# Fitting a minibinder to a DUF2383 domain

How does a small protein grip a surface where acidic side chains lie among hydrophobic patches and exposed loop backbone? It has to cover the nonpolar parts without stranding polar groups away from water. That is the problem posed by this site on a DUF2383 domain-containing protein from the Bacteroidota/Chlorobiota group.

Target sequence: METNKTIDALNNLVEINNDRVEGYETALKETDAADLKTLFKNLIGTSQNNLNALSEEVLRLGGEPTASTRITGKFFRAWMDVKAALTGNDRHQILASCEFGEDKALEAYEEALKDSSKFSPEQVTMIREQQTRLRADHDRVRSLRDAAA

Starting 65-residue binder: DPTMSEYYLGAHERAKKKEKELEEKLKKAKGPMDKFEIEIELRISRRLKDNFLIQYKIKYKEEQQ

Co-folded model of the target and the binder:
Amino acid sequence: METNKTIDALNNLVEINNDRVEGYETALKETDAADLKTLFKNLIGTSQNNLNALSEEVLRLGGEPTASTRITGKFFRAWMDVKAALTGNDRHQILASCEFGEDKALEAYEEALKDSSKFSPEQVTMIREQQTRLRADHDRVRSLRDAAA
Amino acid sequence: DPTMSEYYLGAHERAKKKEKELEEKLKKAKGPMDKFEIEIELRISRRLKDNFLIQYKIKYKEEQQ
């Protein structure tokens, strides 16, 4: 009952990191810009680390880390916008679309932390540390976008 | 009480089974959107399968120390 709510809340964050990895792996393949490749690899790495910690916790609780996606979920449309911007080779638009997706990831972490009663203190600490790393990633994307204006 | 390596090994085996199920589902898919959805889930399941094996090996080695 409460454990199931915890597993579901953690799996919402798993989904977000799965979407980030999927999106940035696609973007990595579709750009020739060396600095964007480095950026995308770093962003993927953040989510891979997040996924390791989240998945371990879900397993420890007796749940199953989600492999499912929702094609009509909030991140699907963001990644369609990134793909479109990559086709146009528009650096500012690529980064703006990435920043929009980063905003959605941060919103999901903030929403999870607003109802922290679903989590142990250790789980809250883990989620806050992940949020801090994601905020740093978001700020880097925004800075690069602004420099490309 | 399973060890963490035992949790990861079980998760790895379940992800392998899920991968096979998705591969069969992809063969039967009828439209481009259905294929697109299955392909995404398949990539995620493969990533999980590979990562769970890596984590199993790490935890197993730690548990022997």

The binder's first helix lies against target Glu56, Leu59 and Glu64. Its second runs from target Phe76 and Ile71, past Glu22 and the loop bearing Pro65 and Ala67, to Asn52 and Glu56.

Each variant is made from the best design so far, the incumbent. All structures and outcomes come from a computer model of the interface, without experimental confirmation.

## p.Glu37Phe

What does an aromatic ring at position 37 of the second helix do? Predicted binding stays about level. Glu37 already rests against target Ile71, and Phe37 reaches target Phe76 as well, but the extra contact brings no evident benefit. The starting design stays.

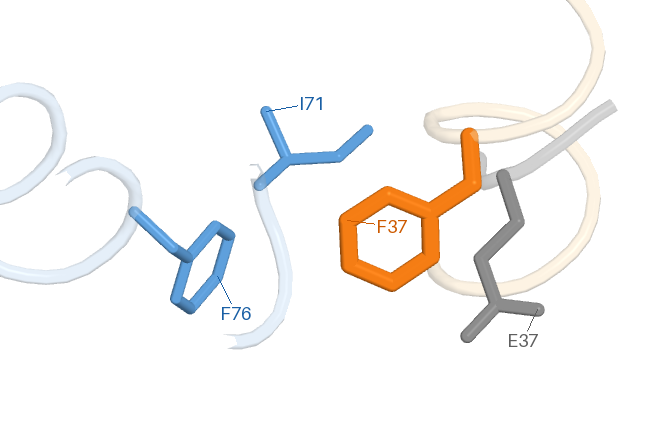
The p.Glu37Phe change beside target Ile71 and Phe76, with the old side chain gray, the new one orange and target residues blue. Throughout, dashed lines are the polar contacts of just the one model drawn; the description keeps to bonds found in a majority of the models.

## p.Ala11Ser + p.Phe36His

How does a more polar residue on each helix fare? The variant underperforms in silico. Ala11 sits against target Leu59, whereas Ser11 only grazes Leu59 and Glu64. His36 gives up the packing on target Phe76, and binder Glu37 leaves target Ile71. Poorer hydrophobic contact is a plausible cause, though either change could be responsible.

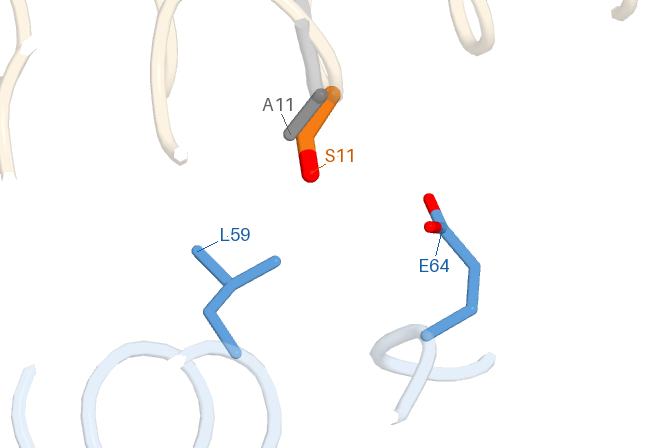
The p.Ala11Ser change with target Leu59 and Glu64.

## p.Phe36Trp + p.Asp50Lys

Do a larger ring and a charge reversal on the second helix matter? Together they make little computed difference. Trp36 keeps the contact with target Phe76, and position 50 has no stable partner on the target with either charge. Binder Arg47 loses its salt bridge to target Glu22 without an apparent net cost.

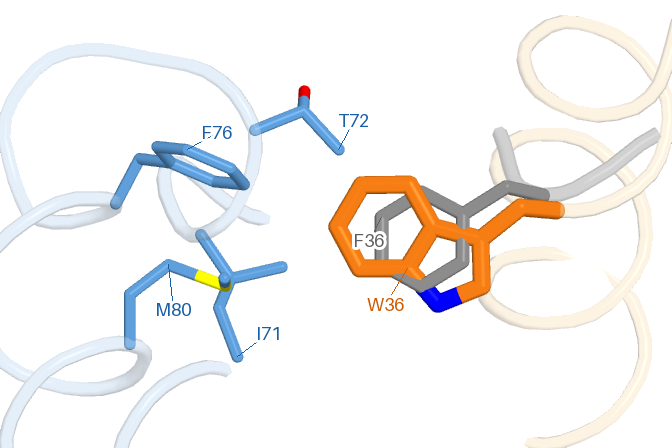
The p.Phe36Trp change with target Ile71, Thr72, Phe76 and Met80.

## p.Gln55Leu

What if an amide late in the second helix becomes a hydrocarbon? This is predicted to diminish binding sharply. Gln55 only brushes target Asn52, and Leu55 makes no lasting contact. Its neighbors also let go: binder Asn51 loses its hydrogen bond to target Asn52, and binder Lys59 its salt bridge to target Glu56. Leucine may unsettle this polar stretch of the interface.

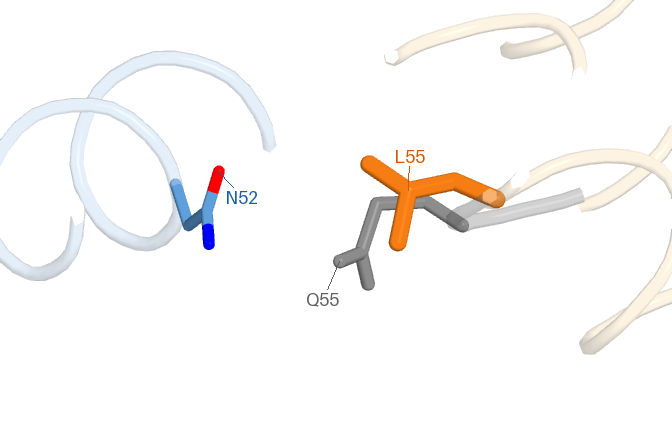
The p.Gln55Leu change with target Asn52.

## p.Arg43Glu + p.Ile44Arg

What comes of rearranging charge midway along the second helix? The pair is expected to hurt. Arg44 keeps isoleucine's contacts with target Asn18 and Ala67, adding salt bridges to Asp19 and Glu22 and a hydrogen bond to the Ser68 backbone. However, binder position 43 trades its salt bridge with target Glu22 for a like charge near Glu25, and binder Tyr8 loses its hydrogen bond to target Glu56. Repulsion may outweigh the gains, but neither change is tested alone.

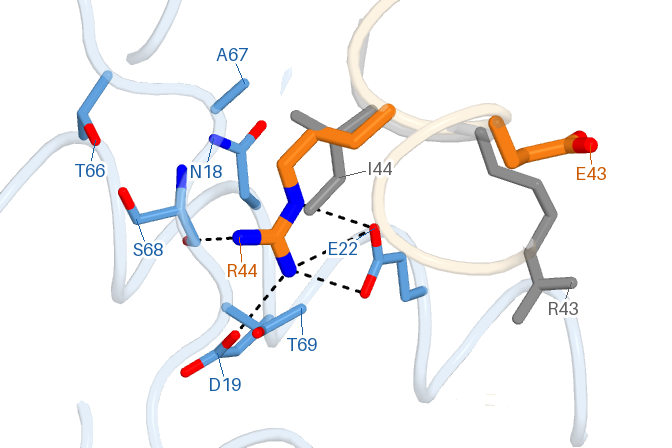
The p.Arg43Glu + p.Ile44Arg changes with target residues including Asn18, Asp19, Glu22 and Ser68.

## p.Phe36Trp

How does tryptophan at position 36 do by itself? It roughly matches the incumbent in silico. The larger ring touches target Ile71 as well as Phe76, which suggests that phenylalanine already supplies the useful packing here.

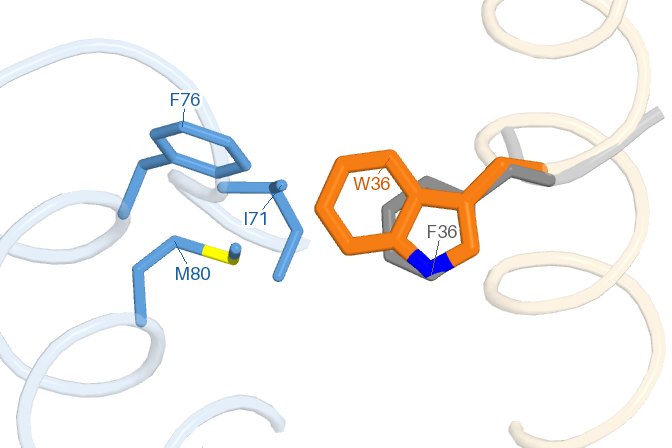
The p.Phe36Trp change with target Ile71, Phe76 and Met80.

## p.Met4Gln + p.Leu48Glu

What happens when each helix trades a hydrophobic residue for a polar one? The variant underperforms badly in silico. In the incumbent, Met4 lies against target Glu56 and Leu48 against target Ala67. The variant cannot be placed reliably, so its contacts are unknown. Burying a carboxylate against the target's loop could be costly, although Gln4 may contribute too.

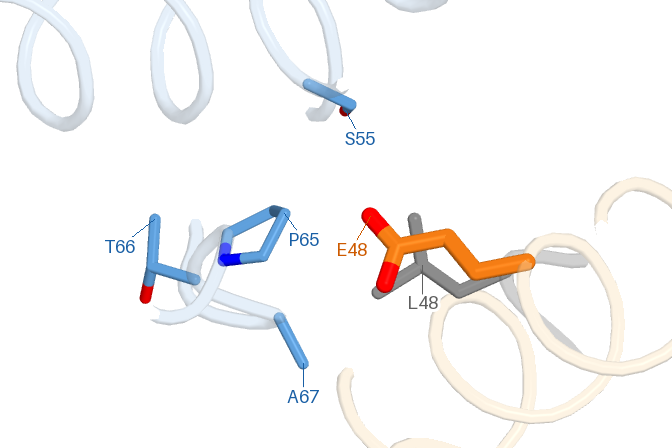
The p.Leu48Glu change with target Ser55, Pro65, Thr66 and Ala67.

## p.Asn51Tyr

How does a bulky ring fare at position 51 of the second helix? It is expected to hurt a great deal. Asn51 hydrogen-bonds to target Asn52, while with tyrosine the binder's placement becomes uncertain. The ring may be too large for a spot that suits a small amide.

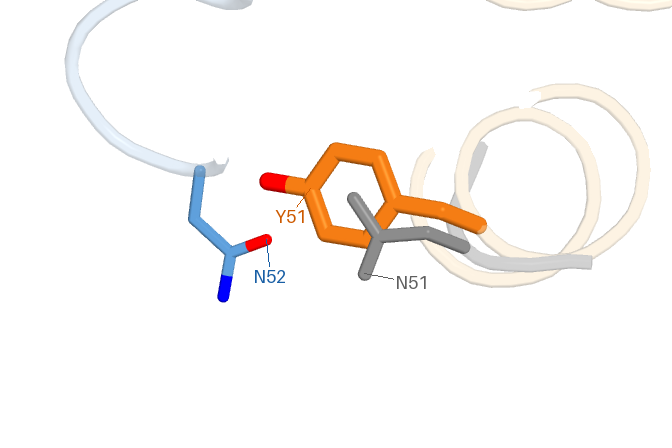
The p.Asn51Tyr change with target Asn52.

## p.Lys59Arg

Does the type of positive charge near the second helix's end matter? Modelled binding hardly moves. Both side chains form a salt bridge with target Glu56. Binder Tyr8 loses its hydrogen bond to that glutamate, so this bond appears dispensable here.

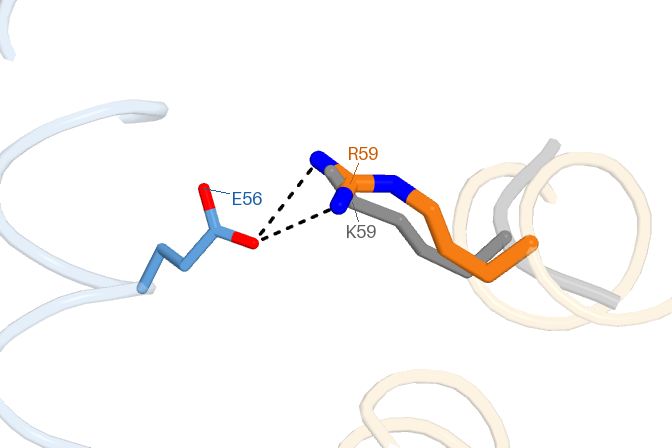
The p.Lys59Arg change with target Glu56.

## p.Arg14Asp

What does reversing a charge on the first helix do? It is predicted to diminish binding. Arg14 lies along target Glu64 and forms a salt bridge with it, whereas Asp14 sets one negative charge beside another, the likely source of the penalty. Binder Tyr8 also loses its hydrogen bond, and binder Glu37 its contact with target Ile71.

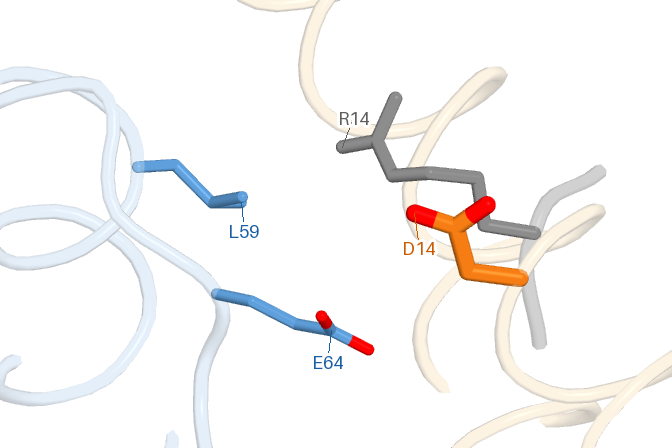
The p.Arg14Asp change with target Leu59 and Glu64.

## p.Glu41Val + p.Arg47Tyr

What if two charged residues on the second helix become neutral? The result underperforms in silico. Position 41 skims target Ala67 either way. Arg47 rests on target Val21 and pairs with Glu22 and Glu25, while Tyr47 only grazes target Gln48 and Asn52. The contacts point toward position 47 as the cause, without isolating it.

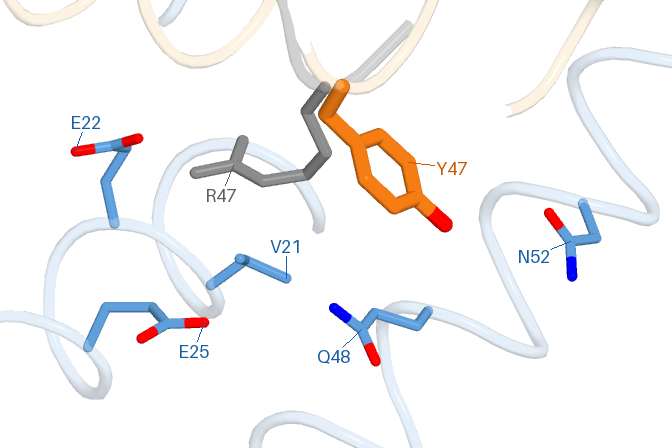
The p.Arg47Tyr change with target Val21, Glu22, Glu25, Gln48 and Asn52.

## p.Ile40Arg

How does a positive charge fare at position 40 of the second helix? It is predicted to boost binding. Ile40 leans on target Ile71, but Arg40 forms a salt bridge with target Asp19 and lies against Glu22 and Thr69. A long, basic side chain seems to suit this acidic patch. The variant becomes the incumbent.

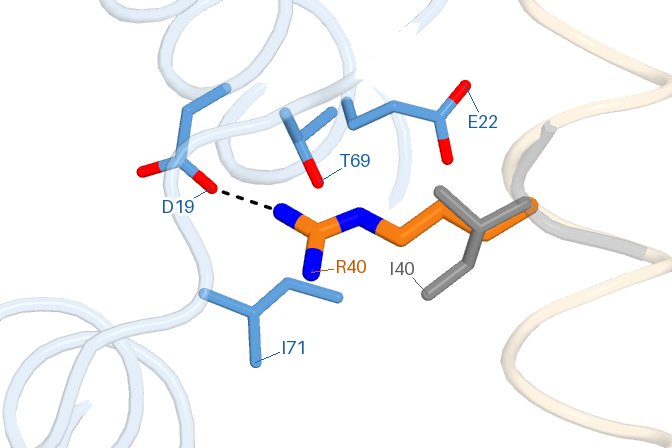
The p.Ile40Arg change with target Asp19, Glu22, Thr69 and Ile71.

## p.Tyr7Arg

What does arginine do in place of a ring on the first helix? It outperforms the incumbent in silico and is carried forward. Both residues contact target Leu59 and Arg60, and Arg7 adds a hydrogen bond to the Leu59 backbone. The gain could reflect either that bond or a better fit without the rigid ring.

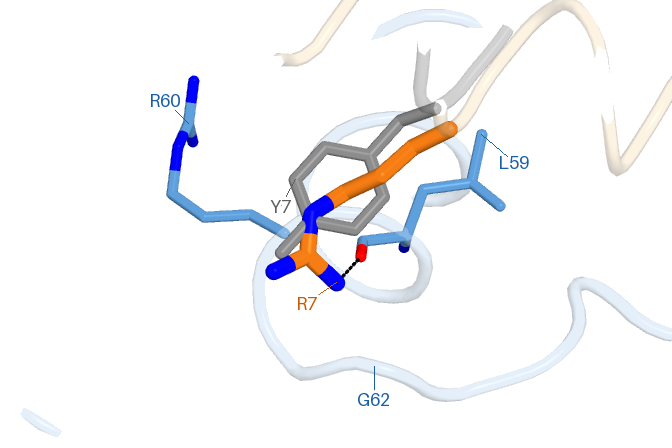
The p.Tyr7Arg change with target Leu59, Arg60 and Gly62.

## p.Glu41His

Does histidine at position 41 of the second helix shift the balance? The prediction is essentially unchanged. His41 settles against target Ala67 and Ser68, which Glu41 only skims. Closer contact alone seems insufficient, and the change is left behind.

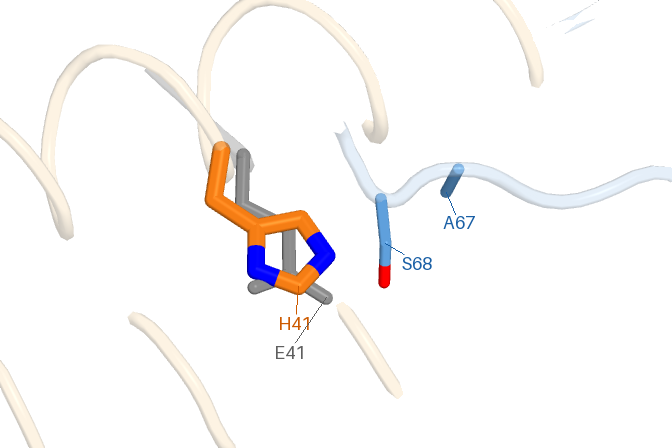
The p.Glu41His change with target Ala67 and Ser68.

## p.Met33Leu

What about a branched side chain early in the second helix? It is expected neither to help nor to hurt. Met33 lightly touches target Phe76 and Leu33 has no consistent contact, suggesting that this position contributes little. Methionine stays.

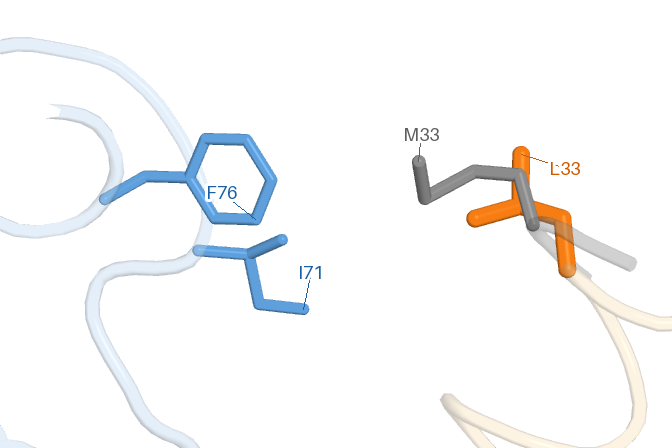
The p.Met33Leu change with target Ile71 and Phe76.

## p.Phe36Tyr + p.Glu37Lys

How do an added hydroxyl and an adjacent charge reversal fare on the second helix? The variant about ties in silico and is not kept. Tyr36 sits more firmly on target Phe76 than Phe36 does in this incumbent, while neither residue at position 37 engages the target steadily. Binder Arg47 gains a salt bridge to target Glu25, with no clear overall benefit.

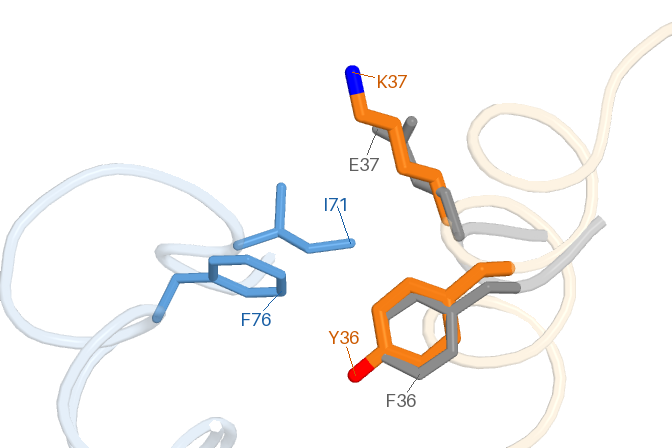
The p.Phe36Tyr + p.Glu37Lys changes with target Ile71 and Phe76.

## p.Leu48Phe + p.Gln55Lys

What do a ring and a positive charge bring farther along the second helix? Together they are expected to help, and both join the incumbent. Leu48 contacts target Ala67, whereas Phe48 spreads across Pro65, Thr66 and Ala67. Lys55 just reaches target Asn52, where Gln55 has no lasting contact. Broader coverage of the loop is a plausible explanation, but the credit belongs to the pair.

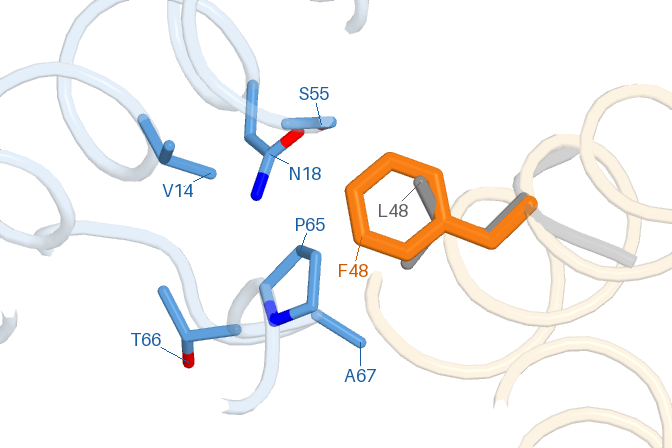
The p.Leu48Phe change with target residues including Asn18, Pro65, Thr66 and Ala67.

## p.Arg7Leu

How does leucine compare with arginine at position 7 of the first helix? Predicted binding is about the same, so Arg7 stays. Leu7 still rests on target Leu59 but lacks the backbone hydrogen bond, and both it and binder Met4 lose touch with target Arg60. Binder Arg40 and Lys55 gain packing on target Asp19 and Asn52, respectively. Those gains may compensate, or the earlier improvement may owe more to removing tyrosine than to adding a hydrogen bond.

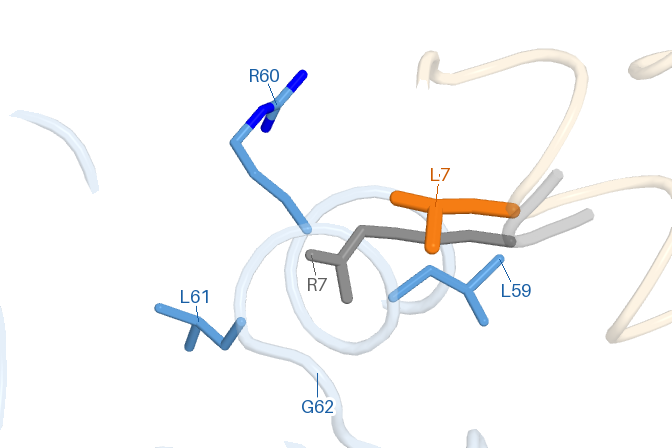
The p.Arg7Leu change with target Leu59, Arg60, Leu61 and Gly62.

## p.Ala11Arg

What does a long, basic side chain do at position 11 of the first helix? It is predicted to diminish binding greatly. Arg11 keeps alanine's contact with target Leu59, adding a salt bridge to Glu64 and a hydrogen bond to the Gly63 backbone. Around it, binder Arg7 loses its packing on target Leu59, binder Arg14 its packing on target Glu64, and binder Tyr8 its hydrogen bond to target Glu56. The arginine probably crowds neighbors that fit well around alanine.

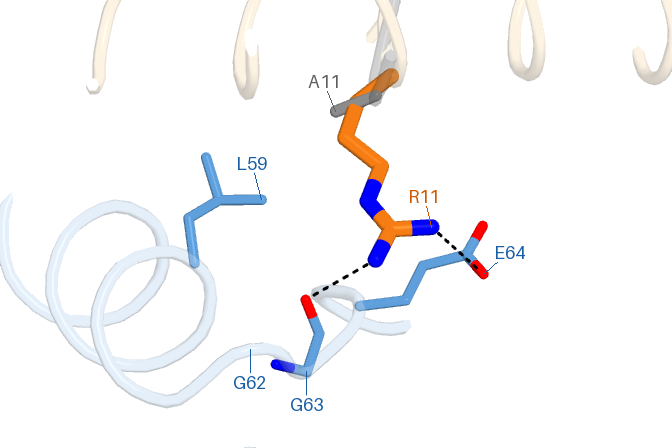
The p.Ala11Arg change with target Leu59, Gly62, Gly63 and Glu64.

## The design with p.Tyr7Arg + p.Ile40Arg + p.Leu48Phe + p.Gln55Lys

The best design overall carries these four changes. It far outperforms the starting binder in silico, and its interface is predicted with confidence.

Final sequence: DPTMSERYLGAHERAKKKEKELEEKLKKAKGPMDKFEIERELRISRRFKDNFLIKYKIKYKEEQQ

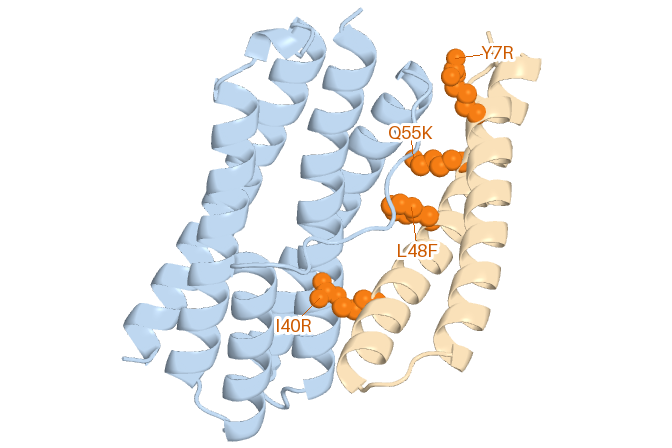
The whole final complex, with the target pale blue, the binder pale orange and the side chains that differ from the start as orange spheres.

## What this target wants

The predictions favor basic side chains facing the target's acids. Binder Arg40 pairs with target Asp19, binder Arg43 and Arg47 with target Glu22, and binder Arg14 with target Glu64. Either lysine or arginine at binder position 59 serves target Glu56.

Between these charges, they favor well-fitted nonpolar packing: a small Ala11 against target Leu59, and Phe48, introduced together with Lys55, across the target's Pro65 to Ala67 loop. Binder Tyr8, Ile44 and Phe52 add further packing. At binder position 7, arginine or leucine is preferred to tyrosine. The end near target Phe76 looks more permissive, accepting phenylalanine, tryptophan or tyrosine at binder position 36.

The predictions argue against aspartate at binder position 14, bulky replacements at 11 and 51, and leucine at 55. Glutamate at 43 or 48 and tyrosine at 47 are also suspect, though only from paired changes. A new salt bridge is not enough by itself: it is expected to help where the side chain fits without displacing its neighbors.